User: The target is a DUF1318 domain-containing protein from Hymenobacter: MKLFITASLLVVLIGTSCQHDSATAQPGGGTYATAASLTIEAADFVDESAREAARLAYAEEVLRRKSTRQLPSHLRRRRYQALKVLHKYRTTGQVVVPAAAPGLLDPEGRPAALGYLMQQTGRPDLPAQLDRQYHAPLSAIDDAALRHWVRMSGLTMEECAMIQGAR

The starting design is an 80-residue minibinder: NMTEEEKEKKREKIVKKIIETIKNMILTAKDIIKDLKKIKSDDVSDEEKLDSIKDIKMELFILKQDIEELIELLKMLKSI

Modelled complex:
Amino acid sequence: MKLFITASLLVVLIGTSCQHDSATAQPGGGTYATAASLTIEAADFVDESAREAARLAYAEEVLRRKSTRQLPSHLRRRRYQALKVLHKYRTTGQVVVPAAAPGLLDPEGRPAALGYLMQQTGRPDLPAQLDRQYHAPLSAIDDAALRHWVRMSGLTMEECAMIQGAR
Amino acid sequence: NMTEEEKEKKREKIVKKIIETIKNMILTAKDIIKDLKKIKSDDVSDEEKLDSIKDIKMELFILKQDIEELIELLKMLKSI
């Protein structure tokens, strides 16, 4: 746990060193704001990614603490494997904040947390399929492929929505 | 009261669950061994070793639940 906190602090330190205040030095000319705007945009992205990684760390902790006694053995194991994948994503992956509903992928095709889980558990096609077909929060989607994937994941739909974080 | 045919079907179902549980326990034990190898490796960072310890704790917890399930399945099988 302490080393996970240390790694999280390193990400936060990099984010804070991106100089959130660089926009305050706008010297009266909009024509030179492009470099400052790019710096601000990069800092905002790093801050959002760090906040999302921290949110996912909390979600992972909550999910690891929940009882799995009622799950069949194969779903208990699949749940723990999903939590290992989530841990790898949030600590070593390119963490993406969902921007749209459901937002399983960003516009460049990079996966958010739940989209990554789907890709790593045999459904690389499902995040894009759901993003194309639906424009609603994950919890509001009534889809047979989504229900089947959730059923086989060892997670509930509510737990998947917690991981996704989308409204 | 259940018929002998119904009892035999229930026994077959319980045995199938026992076998599946043991298979998953073997897979979990293999995961523990892999994680232990990471902890002993000189090529693995301290951060990755801590991740492996966390994973072993989870894997041991899953094994404990599987053992409890096996005990209940064996009790059910004996009662039939």
């Amino acid at each position: 746990m302490k080393l996970f906190i240390t790694a999280s602090l390193l990400v936060v330190l990099i984010g804070t060193s991106c100089q959130h205040d660089s926009a305050t030095a706008q010297p009266g000319g909009g024509t030179y704001a492009t470099a400052a705007s790019l710096t601000i945009e990069a800092a905002d992205f790093v801050d959002e990614s760090a906040r999302e990684a921290a949110r996912l760390a909390y979600a992972e902790e909550v999910l690891r603490r929940k009882s799995t006694r009622q799950l069949p053995s194969h779903l208990r194991r699949r749940r723990y494997q999903a939590l290992k994948v989530l841990h790898k994503y949030r600590t070593t992956g390119q963490v993406v904040v969902p921007a749209a509903a459901p937002g399983l992928l960003d516009p460049e095709g990079r996966p958010a947390a739940l989209g990554y889980l789907m890709q790593q558990t045999g459904r690389p096609d499902l995040p894009a399929q759901l993003d194309r077909q639906y424009h609603a929060p994950l919890s509001a989607i009534d889809d047979a492929a989504l229900r089947h994937w959730v059923r086989m994941s060892g997670l509930t739909m509510e737990e998947c929505a917690m991981i996704q974080g989308a409204r | 009261n259940m018929t002998e045919e119904e009892k035999e079907k229930k026994r077959e179902k319980i045995v199938k669950k026992i076998i599946e549980t043991i298979k998953n326990m073997i897979l979990t034990a293999k995961d523990i061994i892999k994680d232990l190898k990471k902890i002993k490796s000189d090529d693995v960072s301290d951060e990755e070793k801590l991740d492996s310890i966390k994973d072993i704790k989870m894997e041991l917890f899953i094994l404990k639940q599987d053992i409890e399930e096996l005990i209940e399945l064996l009790k059910m099988l004996k009662s039939i």

How does it sit on the target?

Expert: Every structure and binding outcome here is a prediction, with no measurement behind it. Two binder helices lie against a positively charged surface. On the first, T21 and N24 meet target S73, while L27 and D31 meet target R77. On the second, D55, E59 and E68 form salt bridges with target R64, K84 and R69, respectively, and D66 and E69 with target R76. Between the charges, binder M58 rests against target R64 and Y80.

User: Taking that as the parent sequence, does T28K/E59D impair binding?

Expert: Yes, predicted binding is impaired, and the mutant cannot be placed reliably. Binder E59 hydrogen-bonds to target Y80 and pairs with K84, which a shorter aspartate may struggle to reach. Binder T28 grazes target R77, where lysine would bring like charges together. Either mutation could be responsible.

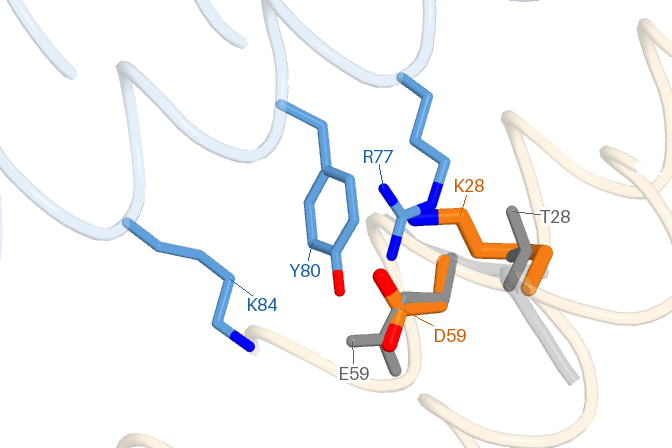
T28K/E59D laid onto the parent's pose near target R77, Y80 and K84, with old side chains gray, new ones orange and target residues blue. Dashes in these pictures mark polar contacts in a single prediction; the discussion ignores those that don't recur across predictions.

User: Is E69Q likely to make the binder stickier?

Expert: No, likely less sticky, with no dependable pose. Glutamine keeps the size of binder E69 but lacks the charge for its salt bridge with target R76, which this parent may rely on.

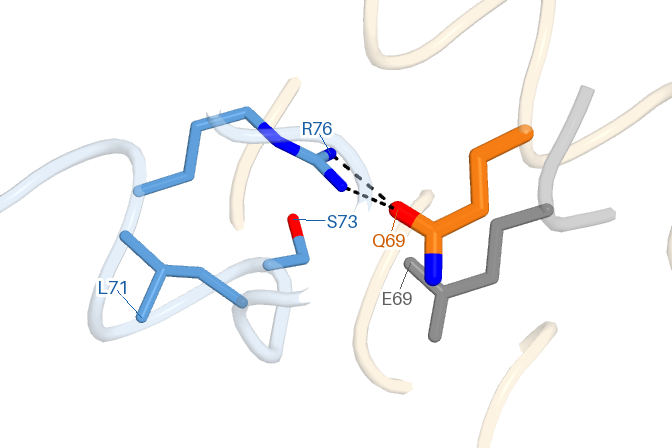
E69Q beside target L71, S73 and R76.

User: True or false: with E20Q/E69Q, the binder no longer binds as well as the parent sequence.

Expert: True, it is predicted to bind less well, and its placement is uncertain. Binder E20 only brushes target H74, and neutralizing it does not make up for E69Q.

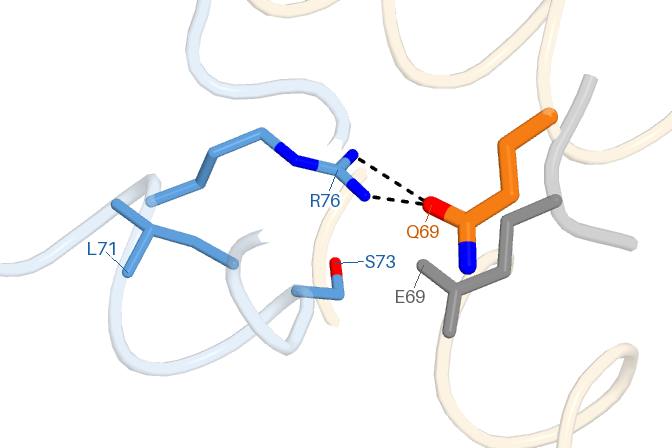
The E69Q mutation of this pair, with target L71, S73 and R76.

User: Does D51E/Q65E hurt binding?

Expert: No, computed binding is essentially unchanged. Binder E51 keeps the hydrogen bond to target H87. Binder E65, shaped much like glutamine, still hydrogen-bonds to target T68 and lies against R76. The parent sequence stays.

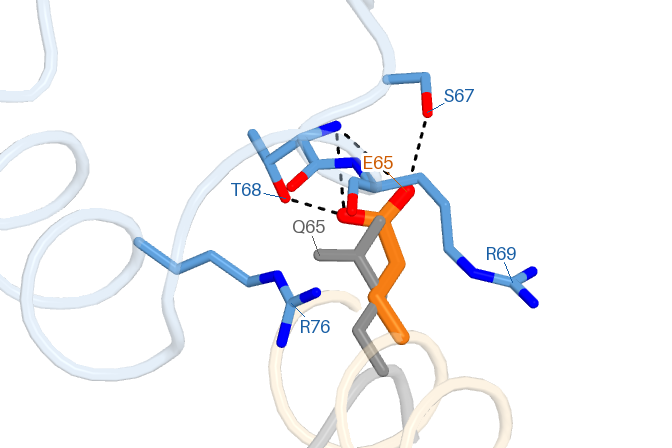
Q65E among target S67, T68, R69 and R76.

User: What is the expected affinity change for L27I/E47I?

Expert: A decrease, with no clear pose emerging. Binder L27 leans on target R77, and isoleucine, branching nearer the backbone, may fit less well. Binder E47 has no lasting target contact, but its replacement could also matter.

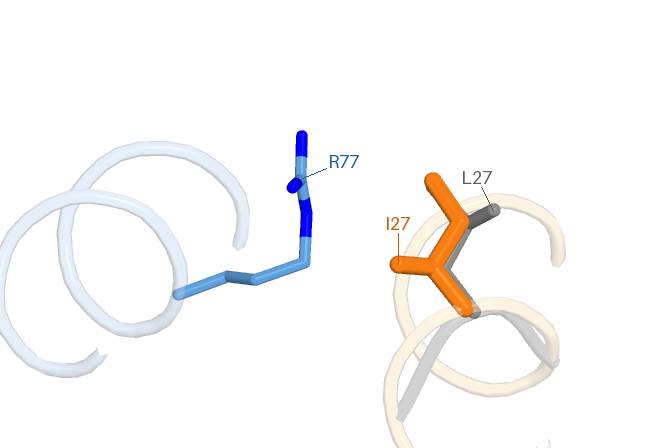
L27I next to target R77.

User: Does L27F/E68D impair binding?

Expert: Yes, in the prediction, and the docking becomes uncertain. Phenylalanine puts a bulky ring where binder L27 meets target R77, while aspartate shortens the acid that pairs with target R69. Their effects cannot be separated.

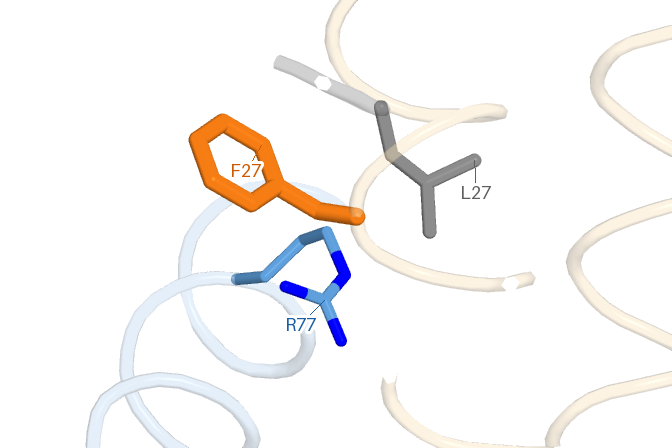
L27F next to target R77.

User: Is K54Y/E68D likely to make the binder stickier?

Expert: No, likely less sticky, again without a trustworthy pose. Binder K54 has no stable contact to lose. Both mutants carrying E68D fare worse, hinting that reach toward target R69 matters, though neither isolates it.

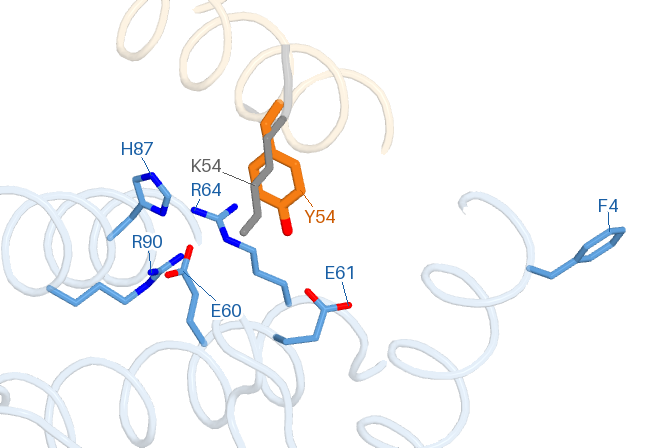
K54Y with target F4, E60, E61, R64, H87 and R90.

User: True or false: with D51E alone, the binder no longer matches the parent sequence.

Expert: True, modelled binding is weaker and the pose unresolved. Binder D51 hydrogen-bonds to target H87, but so does glutamate in D51E/Q65E, so the contacts do not explain this loss.

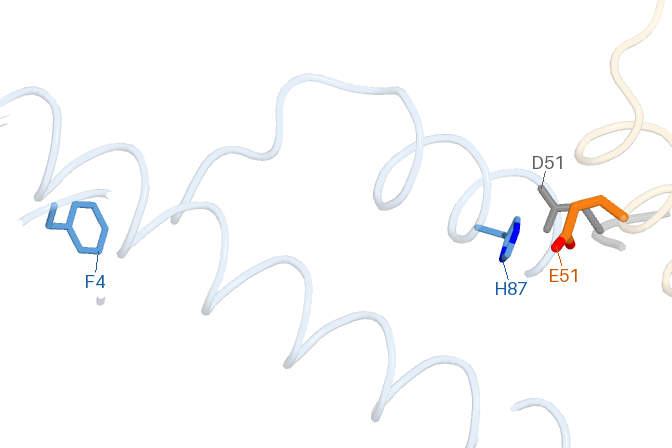
D51E near target F4 and H87.

User: Does T28V hurt binding?

Expert: No, it is predicted to help. Binder T28 only skims target R77, whereas V28 settles against it. Swapping a hydroxyl for a methyl preserves the shape and probably suits the nonpolar stretch of the arginine side chain. This mutant becomes the parent sequence.

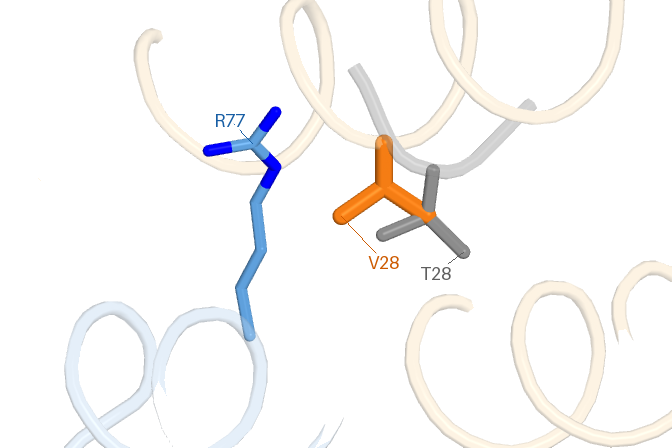
T28V against target R77.

User: What is the expected affinity change for E20G/M58W?

Expert: A large increase. Binder M58 rests on target Y80 in the parent, but W58 contacts R64, Y80, L83 and K84 and hydrogen-bonds to the R64 backbone. Tryptophan offers both a broad ring and an NH donor. Binder G20 lightly touches target S73, where E20 had no persistent partner.

The pose also shifts. Binder L27 gains target Y80 and Q81, V28 moves from R77 to Y80, and binder D31 loses its bonds to R77 and Q81. Tryptophan looks like the main contributor, but glycine may help permit the shift. Both mutations are carried forward.

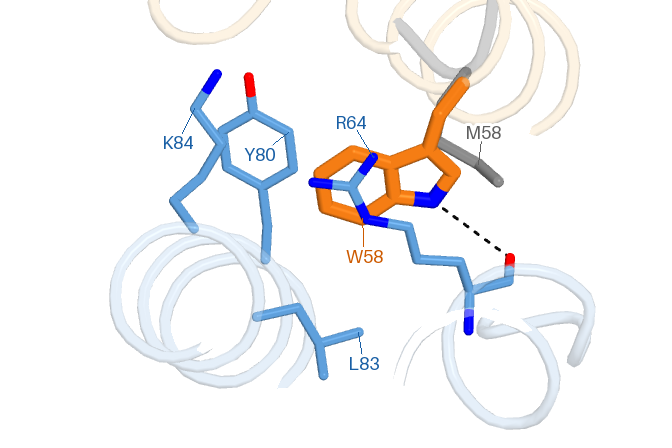
M58W with target R64, Y80, L83 and K84, the old binder laid onto the new pose.

User: Does Q65S impair binding?

Expert: Yes, predicted binding drops sharply, and no reliable pose remains. Binder Q65 now lies along a target loop, touching R69 and hydrogen-bonding to S67 and the T68 backbone. Serine is polar too, but probably too short to span that gap.

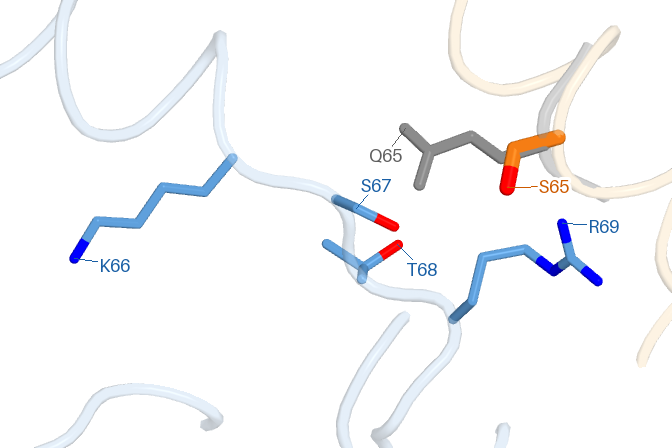
Q65S laid onto the parent's pose beside target K66, S67, T68 and R69.

User: Is G20R likely to make the binder stickier?

Expert: No, likely far less sticky, with its placement in doubt. Binder G20 sits close to target S73. Arginine may crowd that spot in the shifted pose, and it adds positive charge facing an already basic surface.

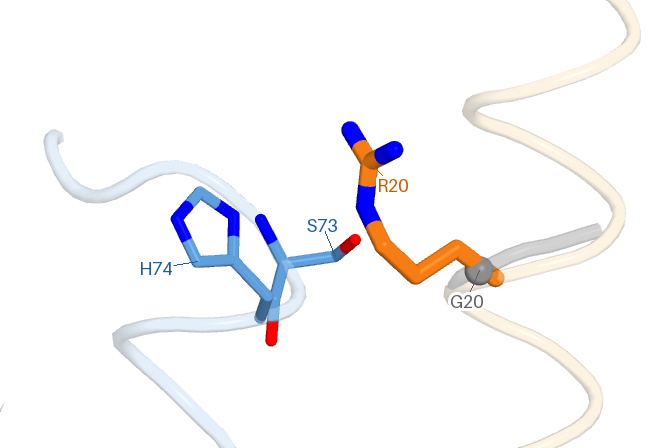
G20R laid onto the parent's pose near target S73 and H74.

User: True or false: with T21Q/E69Y, the binder falls short of the parent sequence.

Expert: True, computed binding is much weaker and the pose indeterminate. Target R76 takes a hydrogen bond from binder T21 and a salt bridge from binder E69. Disturbing both with larger side chains plausibly explains the loss, though their shares are unknown.

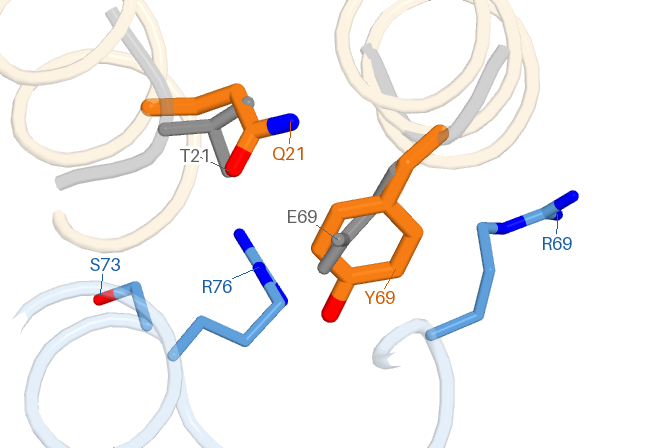
T21Q/E69Y laid onto the parent's pose with target R69, S73 and R76.

User: Does K17E/D51E hurt binding?

Expert: No, it helps in the model. Binder K17 has no regular partner, whereas E17 rests against target P72 and hydrogen-bonds to both the side chain and backbone of S73. An acid suits those donors and the nearby positive charge. Binder E51 gives up the hydrogen bond to target H87, only grazing it and R90, and binder E69 switches from target R76 to R69. The contacts point to K17E, although it is not tested alone. Both mutations join the parent sequence.

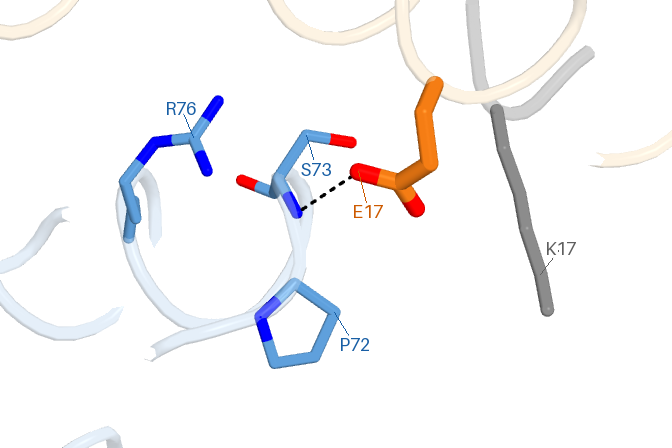
K17E with target P72, S73 and R76.

User: What is the expected affinity change for L27E/E69I?

Expert: None to speak of. Binder E27 keeps leucine's contact with target Y80, hydrogen-bonds to Q81 and forms a salt bridge with R77. Binder I69 loses the salt bridge to target R69 but lies against R69 and R76. Gains and losses may cancel, or this parent may depend less on the charge at 69. Neither mutation is kept.

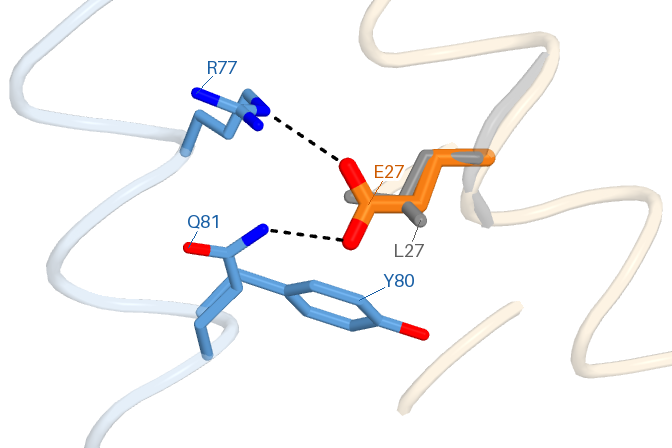
L27E with target R77, Y80 and Q81.

User: Does W58R/Q65E impair binding?

Expert: Yes, predicted binding is severely impaired. Binder R58 pairs with target E60 and E61, but sits near the like charges of R64 and R90, and loses tryptophan's backbone hydrogen bond and its contacts with Y80, L83 and K84. Binder D55 also loses its salt bridge to target R64. Binder E65 stays against the target loop, minus the T68 backbone bond, so losing the ring is the likelier cause.

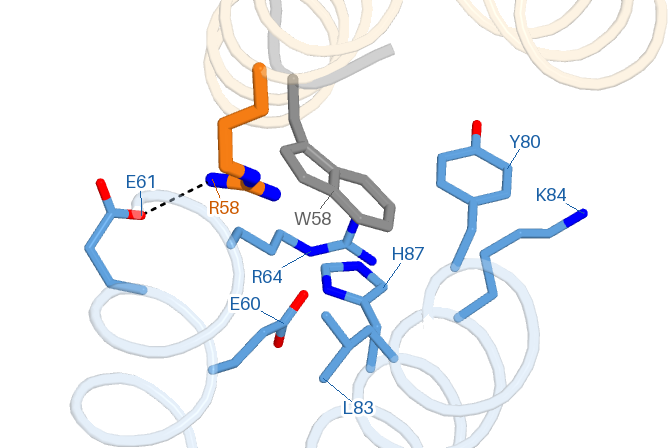
W58R among target E60, E61, R64, Y80, L83, K84 and H87.

User: Is L27E/Q65E likely to make the binder stickier?

Expert: No, likely unchanged. Binder E27 hydrogen-bonds to target Q81 but gives up leucine's contact with Y80. Binder E65 reproduces glutamine's contacts with target S67, T68 and R69, suggesting that reach matters more than charge there. The parent sequence stays.

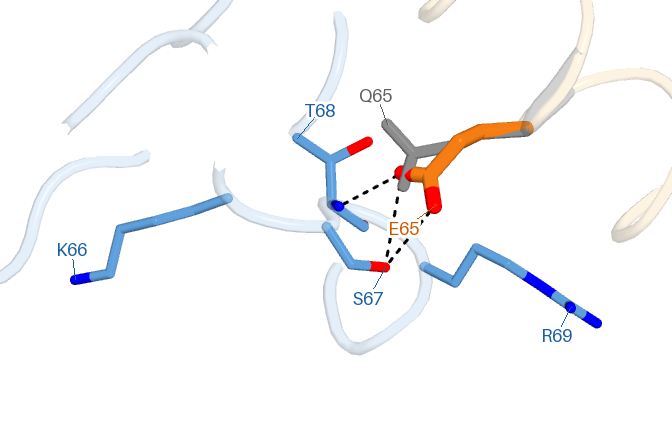
Q65E with target K66, S67, T68 and R69, the old binder laid onto the new pose.

User: Which design comes out best?

Expert: The one carrying K17E/E20G/T28V/D51E/M58W, predicted to bind far better than the start and with a confidently modelled interface: NMTEEEKEKKREKIVKEIIGTIKNMILVAKDIIKDLKKIKSDDVSDEEKLESIKDIKWELFILKQDIEELIELLKMLKSI

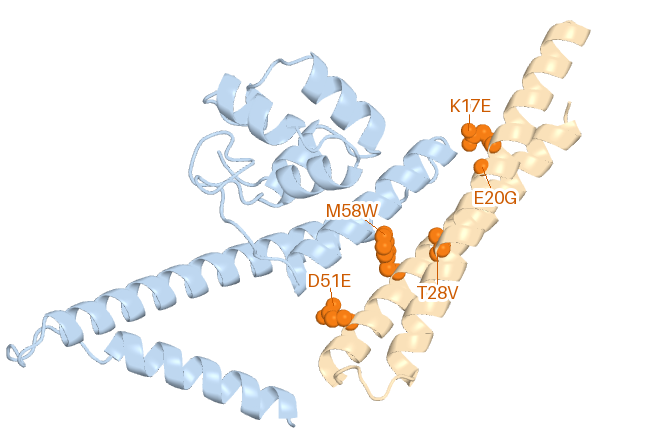
The whole final complex, with the target pale blue, the binder pale orange and side chains that differ from the start as orange spheres.

User: What does this target want from a binder?

Expert: The predictions favor a nonpolar center ringed by acids and hydrogen-bonding groups. Tryptophan at binder position 58 nestles among target R64, Y80, L83 and K84, while binder L27, V28 and I62 gather around Y80. Position 65 favors the length of glutamine or glutamate to reach the target's S67–R69 loop. Binder E17 and N24 hydrogen-bond to target S73, with G20 close by and T21 bonding to R76. Binder D55, E59 and D66 pair with target R64, K84 and R76, respectively, and E68 and E69 with R69.

The predictions disfavor arginine at binder position 20 and serine at 65. On the less certain evidence of paired mutations, they also argue against positive charge at 28 or 58, shorter acids at 59 or 68, and disturbing 21 and 69 together. Extra salt bridges alone do not ensure better predicted binding, especially when they displace a well-fitted ring.